The target is the large ribosomal subunit protein eL31 from an uncultured archaeon.

Target sequence: MAEDVVLTVPLKKMFYLPQYKRSKKAVRMLKSRLKRKLNVDQIKISKELNELLWSHGDSLKIRRIKVLAKIDKENSVAVLDVPGKKEKTEEKEETKEAKQQ

Starting nanobody, numbered sequentially along its chain: EVQLLESGGGLVQPGGSLRLSCAASGRTIEDLAMGWFRQAPGKGREFVATILGYYDNRYYGDSVKGRFTISRDNSKNTAYLQMNSLRAEDTAVYYCAADDYDVDAFYREEYYDYWGQGTQVTVSS

Modelled complex:
């Protein structure tokens, strides 16, 4: 992995759709928007993030979703995952987020 | 689409103050991350300040921390950069930038999709 970035992506436009259509459209929207945003040819969504997007309306009641993008510029691919997963299971470096403000 | 137009640049003496404005049109800035970058002659573009869209956190480059303050006024659809205690090394073209997303790499220019044309700030005796 060449670079990881956390993005907060707005989902408010999905609320114009019936509930059962929102998850499919959100996946498509994430892929198309983040492909352009991260300048990669392919977006892959992790199993965990996909399950979150396909869960009940609770996750789609949120007008935005935070995603961890694992960017591989050499292969022009980004993998989208739920943020904080590695922080929960692995030792953290002291992070620059402690300097927020 | 959003268009950004900077204003407020000019010539100022060392120790003086300026306030830059970035007026947005086409969309409201309420949910946009808004930032300022600057480019001095012969140098690359340097991060100055950002205010996140959703989280509303403010961040500053080390060289301006304590002297510059970023803010926004949603009713005027305008972001501001208050620059105090100006120094000769602050001389640069200042660019307003904006983005649809709050990213943790807010100090990197490649994460801003929208840019103004720039406004010149010159700090000279």
């Amino acid at each position: 992995m060449a670079e990881d970035v956390v993005l907060t992506v707005p989902l408010k436009k999905m609320f114009y759709l019936p509930q059962y259509k929102r998850s499919k459209k959100a996946v498509r929207m994430l892929k198309s928007r983040l492909k352009r945003k991260l300048n990669v040819d392919q977006i892959k969504i992790s199993k965990e993030l996909n399950e979150l997007l396909w869960s009940h309306g609770d996750s789609l009641k949120i007008r935005r979703i935070k995603v961890l993008a694992k960017i591989d510029k050499e292969n022009s691919v980004a993998v989208l995952d739920v943020p904080g997963k590695k922080e929960k299971t692995e030792e953290k470096e002291e992070t620059k987020e402690a300097k927020q403000q | 689409e959003v268009q950004l137009l900077e204003s407020g640049g000019g010539l100022v003496q060392p120790g003086g103050s300026l306030r830059l404005s970035c007026a947005a049109s086409g969309r409201t800035i309420e949910d946009l991350a808004m930032g300022w970058f600057r480019q001095a002659p012969g140098k690359g573009r340097e991060f100055v300040a950002t205010i996140l869209g959703y989280y509303d956190n403010r961040y500053y480059g080390d060289s301006v921390k304590g002297r510059f303050t970023i803010s926004r006024d949603n009713s005027k659809n305008t972001a501001y950069l208050q620059m105090n205690s100006l120094r000769a090394e602050d001389t640069a073209v200042y660019y307003c930038a904006a983005d649809d997303y709050d990213v943790d790499a807010f100090y990197r220019e490649e994460y801003y999709d929208y840019w103004g044309q720039g406004t010149q700030v010159t700090v000279s005796s």

All structures and binding outcomes here are computed predictions, not measurements.

The starting nanobody serves as the reference, and the first mutant is Asp104→Arg, in CDR3. Asp104 lies against target Val5 and Val6, hydrogen-bonding to the Val6 backbone through both its main chain and its side chain. The swap is predicted to be very harmful, leaving no reliable binding pose. A long, positive arginine probably cannot reproduce that short-range bond to the target's strand.

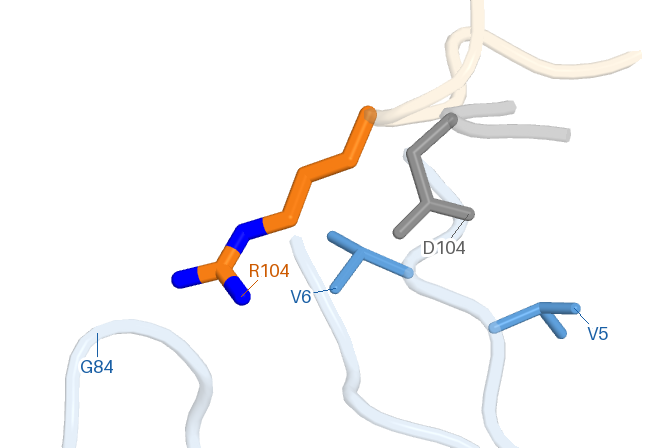
Asp104→Arg near target Val5, Val6 and Gly84, with the old side chain gray, the new one orange and target residues blue. These views use one predicted model apiece and draw its polar contacts as dashes; the text goes by what most predictions agree on, which may be fewer bonds.

Asp100→Asn removes a CDR3 charge from a residue that only grazes target Pro10. This is predicted to be harmless but brings no gain, so the reference stays. Asn100 still grazes Pro10, and as the pose shifts, binder Tyr101 reaches target Leu34 while binder Tyr54 loses its hydrogen bond to target Arg64. The charge seems dispensable here.

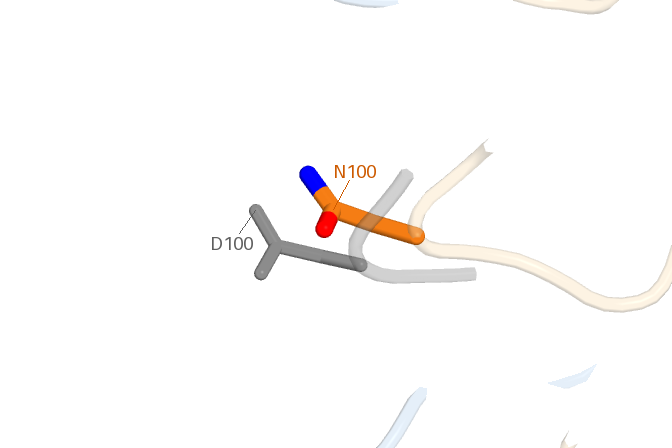
Asp100→Asn, with no target residue close enough to draw.

In Tyr54→Phe/Glu110→Gln, the CDR2 tyrosine rests on target Arg64 and hydrogen-bonds to it, whereas the CDR3 glutamate has no steady partner. The pair is predicted to be harmless, no better than the reference, and is not kept. Phe54 touches target Thr8, Pro10 and Arg64, Gln110 brushes target Glu3, and binder Tyr55 loses its hydrogen bond to target Lys66. Broader ring contact may offset the lost bonds.

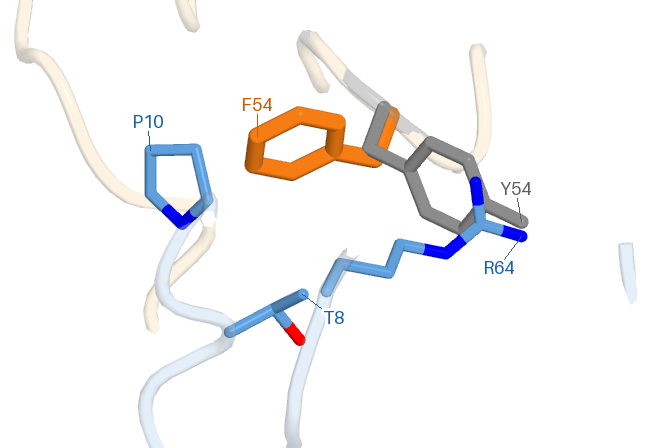
Tyr54→Phe with target Thr8, Pro10 and Arg64, the old binder laid onto the new pose.

Tyr55→Phe/Tyr101→Arg/Asp104→Ile alters both loops. Tyr55 contacts target Thr8 and Lys66, Tyr101 covers target Leu7, Val9, Pro10 and Lys37, and Asp104 bonds to target Val6. The combination is predicted to be very harmful, with no dependable pose. Blame cannot be assigned, though isoleucine has no hydrogen-bonding side chain and arginine would bring positive charge near Lys37.

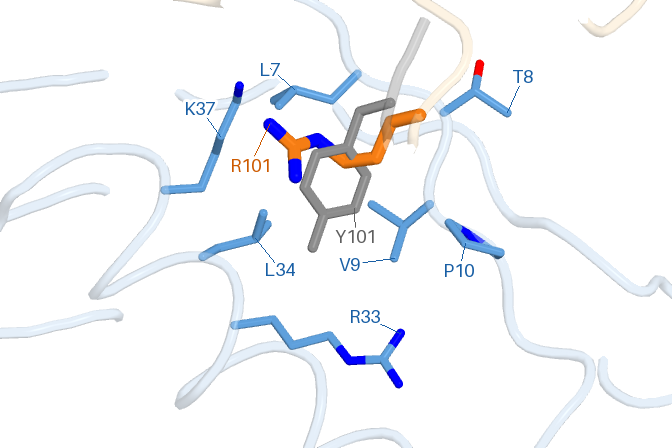
Tyr101→Arg laid onto the reference pose, among target Leu7, Val9, Pro10, Arg33, Leu34 and Lys37.

Asp104→Pro returns to the residue paired with the backbone of target Val6. Proline is predicted to be severely harmful, and the complex no longer settles convincingly. It lacks both an amide hydrogen and a polar side chain, which probably undermines the pairing.

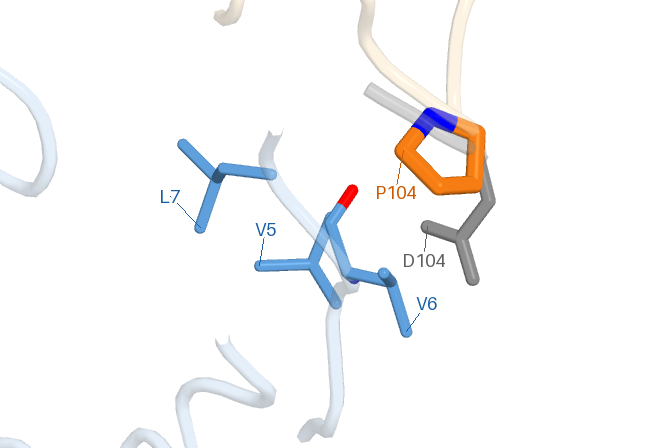
Asp104→Pro laid onto the reference pose, beside target Val5, Val6 and Leu7.

Tyr54→Leu/Asp100→Ile/Asp113→Glu replaces the ring on target Arg64, the aspartate near target Pro10, and a CDR3 salt bridge to target Lys37. Together the swaps are predicted to be very harmful. No trustworthy pose remains to show whether the missing ring, the added hydrophobic group or the longer acid matters most.

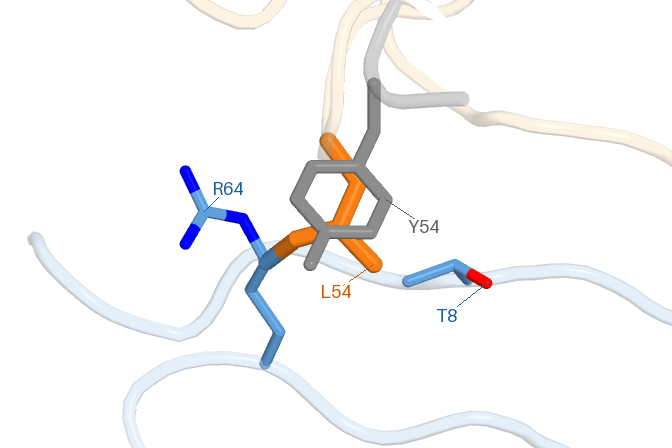
Tyr54→Leu with target Thr8 and Arg64.

Next comes Arg58→Gln/Asp102→Val/Tyr111→Asp. Arg58, in CDR2, has no stable contact, and Asp102 pairs backbone to backbone with target Thr8. Tyr111, in CDR3, leans on target Val5 and hydrogen-bonds to target Glu3 and Lys37. This mutant is predicted to be highly harmful and cannot be placed with confidence. One possible cause is that Asp111 substitutes a negative charge for a ring beside Glu3.

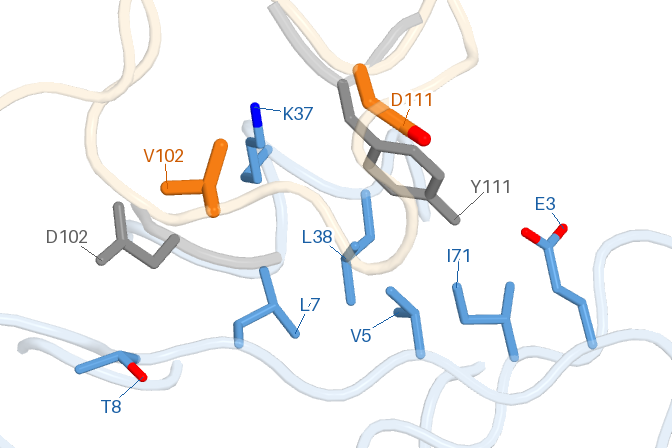
Tyr111→Asp and Asp102→Val laid onto the reference pose, with target Glu3, Val5, Thr8 and Lys37.

Tyr55→Glu/Tyr101→Phe/Arg108→Gly changes the tyrosine on target Thr8 and Lys66, the tyrosine over target Leu7, Val9, Pro10 and Lys37, and a CDR3 salt bridge to target Glu3. The result is predicted to be harmful. In a shifted pose, Phe101 adds target Arg33 and Leu34, and binder Asp100 pairs with Arg33. However, Glu55 and Gly108 hold nothing steadily, and binder Tyr54 loses its bond to target Arg64. These losses apparently outweigh the gains, and the reference stands.

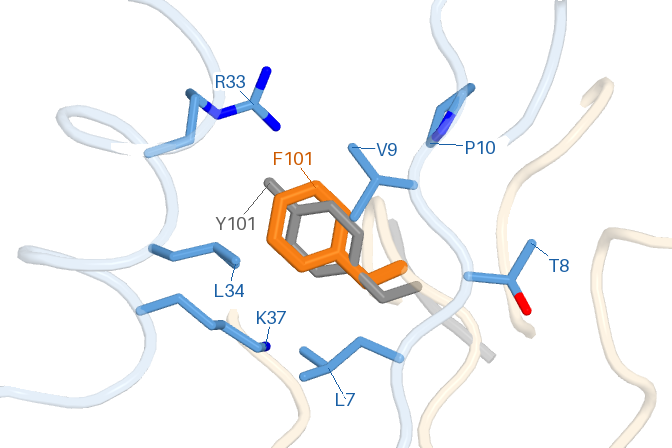
Tyr101→Phe among target Leu7, Val9, Pro10, Arg33, Leu34 and Lys37.

Asp104→Val puts a small branched residue where aspartate meets target Val5 and Val6. It is predicted to be very harmful, yielding no credible pose. Valine usually suits strands, so the likely problem is the missing side-chain hydrogen bond, which hydrophobic contact does not replace.

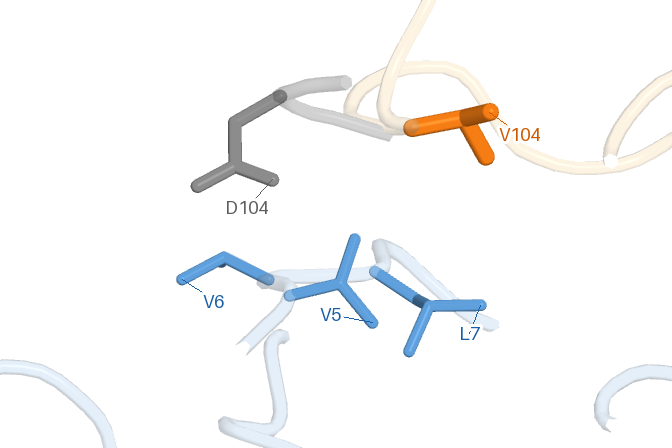
Asp104→Val laid onto the reference pose, beside target Val5, Val6 and Leu7.

Tyr54→Trp/Asp102→Phe/Tyr112→Glu involves the ring on target Arg64, the backbone partner of target Thr8, and a CDR3 residue that skims target Lys37. The set is predicted to be strongly harmful, and the pose becomes uncertain. The larger rings might crowd the interface, but no swap is isolated.

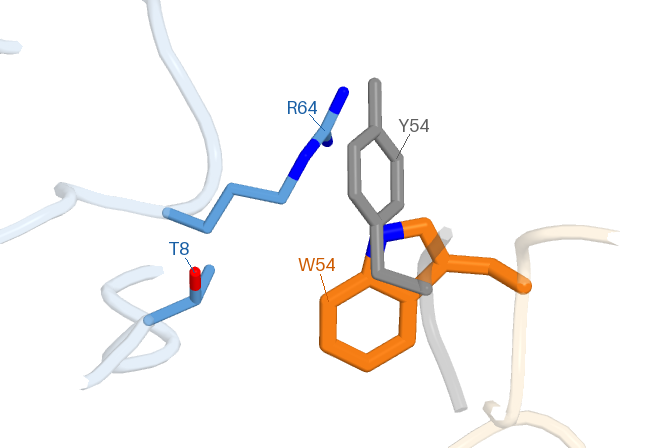
Tyr54→Trp laid onto the reference pose, with target Thr8 and Arg64.

Tyr54→Phe/Tyr55→Asp changes the neighboring CDR2 tyrosines, which hydrogen-bond to target Arg64 and Lys66, respectively. This pair is predicted to be helpful and becomes the reference. Phe54 spreads over target Thr8, Pro10 and Arg64 and bonds to Arg64 through its backbone, while Asp55 has no steady contact. Phe54 brought no gain alongside Gln110, so Asp55 may contribute, perhaps by complementing the basic surface nearby, although its contacts do not show this.

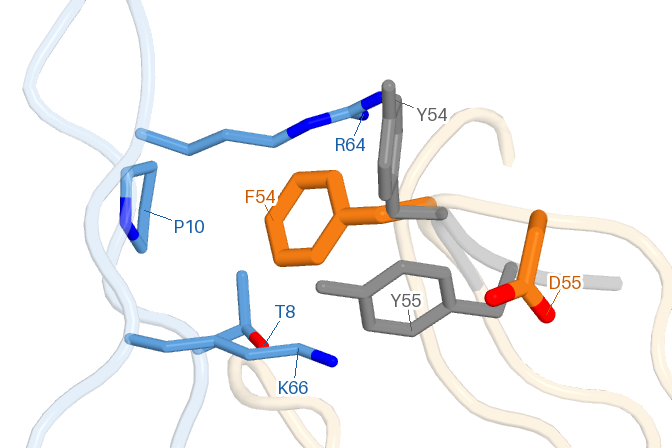
Tyr54→Phe/Tyr55→Asp with target Thr8, Pro10, Arg64 and Lys66.

Tyr111→Glu replaces the ring that touches target Val5 and bonds to target Glu3 and Lys37. On its own, this swap is predicted to be very harmful, with no well-defined pose. As suspected for aspartate here, losing the ring and placing an acid near Glu3 probably both cost something.

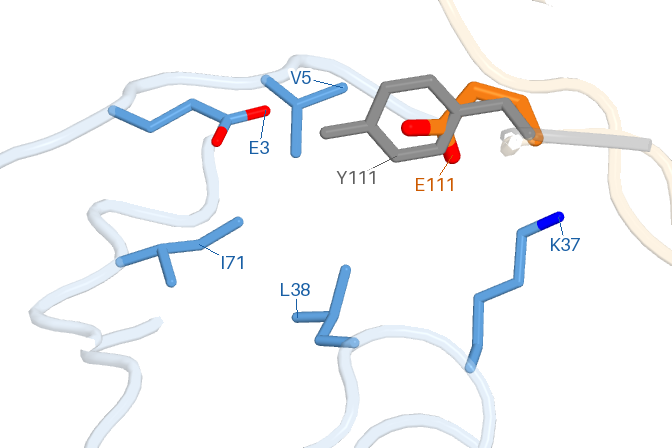
Tyr111→Glu with target Glu3, Val5, Lys37, Leu38 and Ile71.

Tyr101→Met changes the residue now covering target Leu7, Val9, Pro10, Leu34 and Lys37. Methionine is predicted to be helpful, and this mutant becomes the reference. Met101 nestles against target Val9, Arg33, Leu34 and Lys37. Binder Asp100 gains contact with target Pro10 and a salt bridge to Arg33, while binder Tyr111 leaves target Val5. A flexible, nonpolar chain may fit between the target's strand and helix better than a rigid ring.

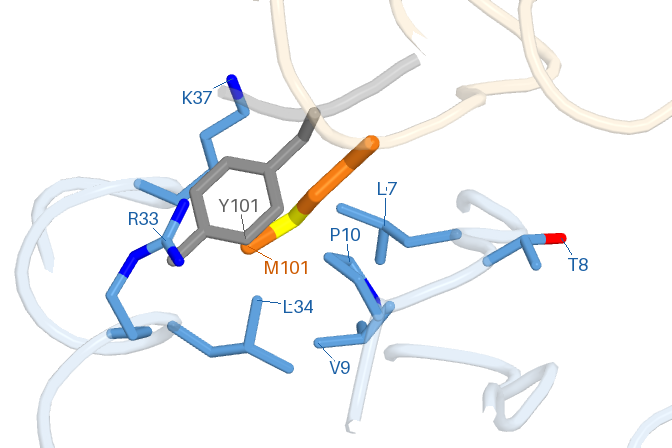
Tyr101→Met among target Leu7, Val9, Pro10, Arg33, Leu34 and Lys37.

Asp100→Glu/Phe106→Tyr lengthens the acid touching target Pro10 and Arg33 and adds a hydroxyl to a CDR3 ring lying against target Ala98 and Lys99. The mutant is predicted to be harmless, without improving on the reference, and is set aside. Glu100 keeps the Arg33 salt bridge but leaves Pro10, and Tyr106 has no lasting contact. The contacts lost seem to matter little.

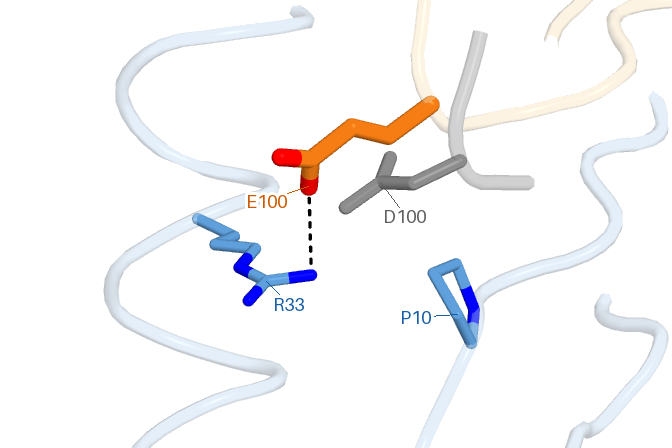
Asp100→Glu with target Pro10 and Arg33.

Asp100→Glu/Met101→His lengthens the same acid and replaces the methionine against target Val9, Arg33, Leu34 and Lys37. This pairing is predicted to be very harmful, and no reliable pose emerges. Since Glu100 was just tolerated, histidine is the likelier cause, its polar ring being poorly suited to this largely nonpolar site.

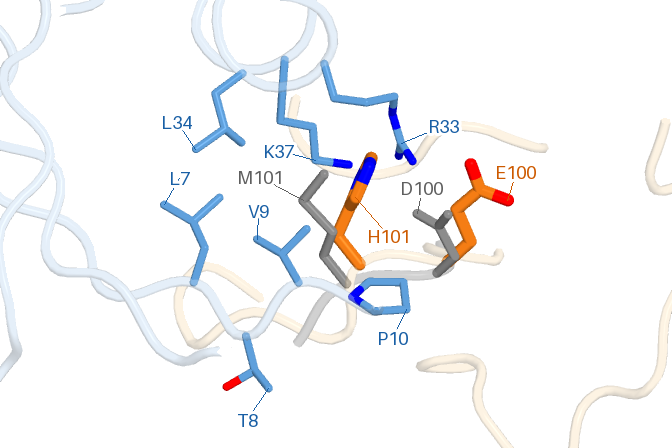
Asp100→Glu/Met101→His laid onto the reference pose, with target Val9, Pro10, Arg33, Leu34 and Lys37.

Asp102→Gly/Arg108→His/Tyr111→His alters the backbone partner of target Thr8, the salt bridge to target Glu3, and the ring contacting Glu3 and target Lys37. The swaps are jointly predicted to be severely harmful, leaving the pose unresolved. Glycine could loosen the strand pairing and the histidines could weaken the hold on Glu3, but their effects cannot be separated.

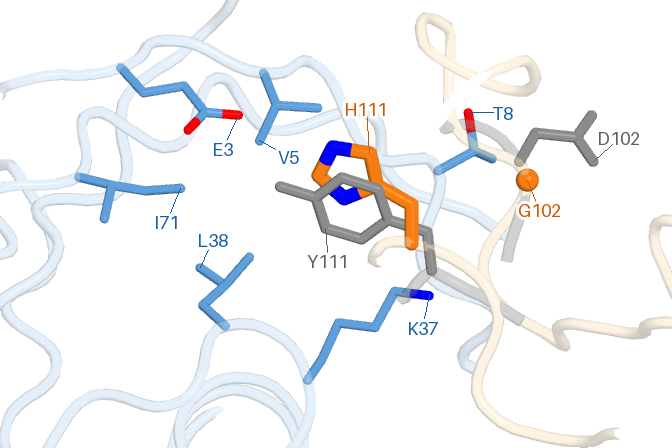
Tyr111→His and Asp102→Gly with target Glu3, Val5, Thr8 and Lys37.

Ala105→Leu enlarges a CDR3 residue that just reaches target Val5. Leucine is predicted to be harmless, with no real advantage, so the reference is unchanged. Leu105 does lie more fully against Val5, but that added contact appears to count for little.

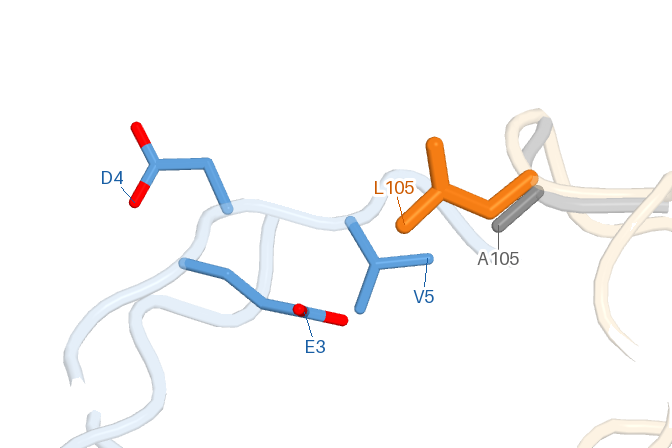
Ala105→Leu with target Glu3, Asp4 and Val5.

Asp99→Phe replaces a CDR3 salt bridge to target Lys37. The swap is predicted to be harmful and is dropped. The pose moves, with Phe99 resting on target Leu7 and Lys37, binder Met101 reaching Leu7, and binder Asp100 leaving target Pro10. Nonpolar contact seems a poor substitute for a polar partner to the lysine.

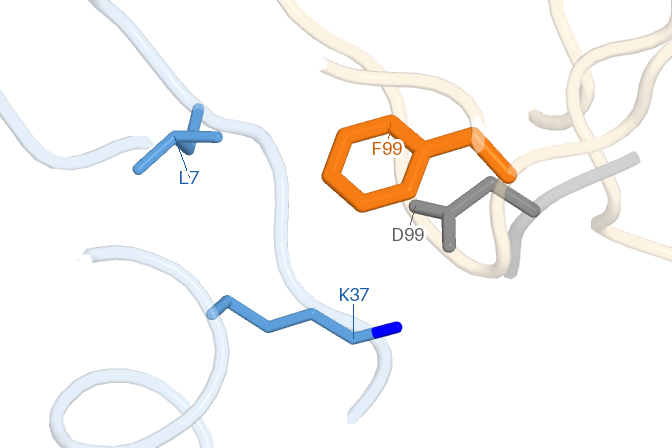
Asp99→Phe with target Leu7 and Lys37.

Gly53→Leu/Asp99→Thr/Asp104→Asn changes a CDR2 glycine with no steady contact, the aspartate paired with target Lys37, and the aspartate bonded to target Val6. The combination is predicted to be helpful and becomes the reference. Leu53 meets target Pro10, Thr99 hydrogen-bonds to Lys37, and Asn104 preserves the aspartate's contacts with target Val5 and Val6. As the pose adjusts, binder Asp55 forms a salt bridge with target Arg64 and binder Met101 reaches target Leu7, while binder Asp100 leaves Pro10. No single swap earns the credit, but positions 99 and 104 appear to need hydrogen bonding more than charge.

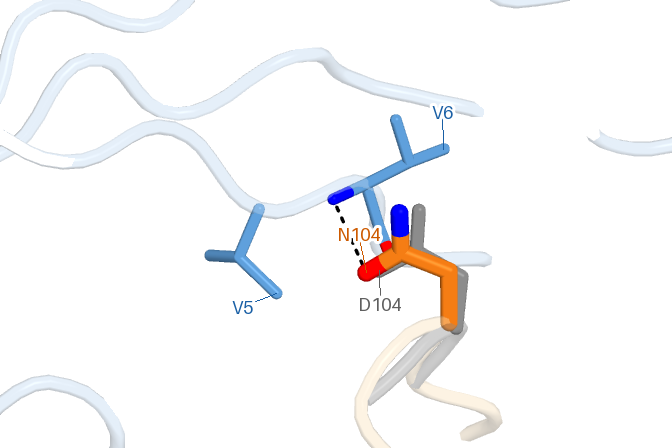
Asp104→Asn with target Val5 and Val6, the old binder laid onto the new pose.

This mutant is the best overall, with a confidently modelled interface and far better predicted binding than the start. It carries Gly53→Leu/Tyr54→Phe/Tyr55→Asp/Asp99→Thr/Tyr101→Met/Asp104→Asn.

Final sequence: EVQLLESGGGLVQPGGSLRLSCAASGRTIEDLAMGWFRQAPGKGREFVATILLFDDNRYYGDSVKGRFTISRDNSKNTAYLQMNSLRAEDTAVYYCAATDMDVNAFYREEYYDYWGQGTQVTVSS

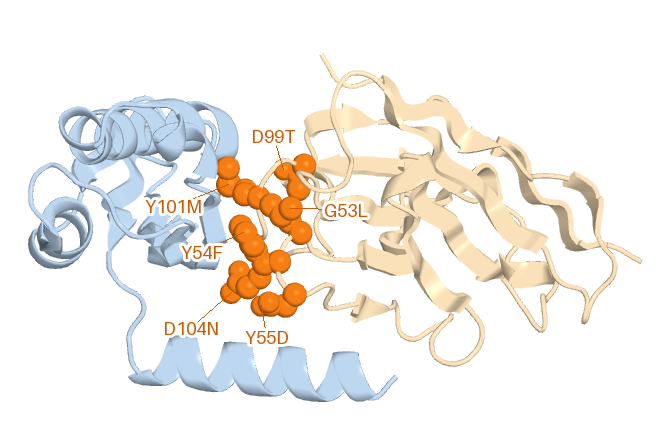
The final complex, with the target pale blue, the binder pale orange and side chains that differ from the start as orange spheres.

The predictions favor a CDR3 that pairs with the target's strand, through binder Asp102 at Thr8 and binder position 104 at Val6. Position 104 suits a short hydrogen-bonding side chain, Asp or Asn, whereas Arg, Pro and Val are each disfavored. At binder position 101, flexible, nonpolar methionine is preferred against target Leu7, Val9 and Leu34, and polar replacements look risky. In CDR2, Leu53 and Phe54 cover target Pro10, with Phe54 extending to target Thr8 and Arg64.

Around this core, the favored design meets charges with polar partners. Binder Asp31 pairs with target Lys12, Asp55 with target Arg64, Asp100 and Asp113 with target Arg33, Thr99 and Asp113 with target Lys37, and Arg108 with target Glu3. The predictions argue for keeping binder Tyr111 and avoiding an acid there, and against trading the polar group at binder position 99 for a bulky nonpolar ring.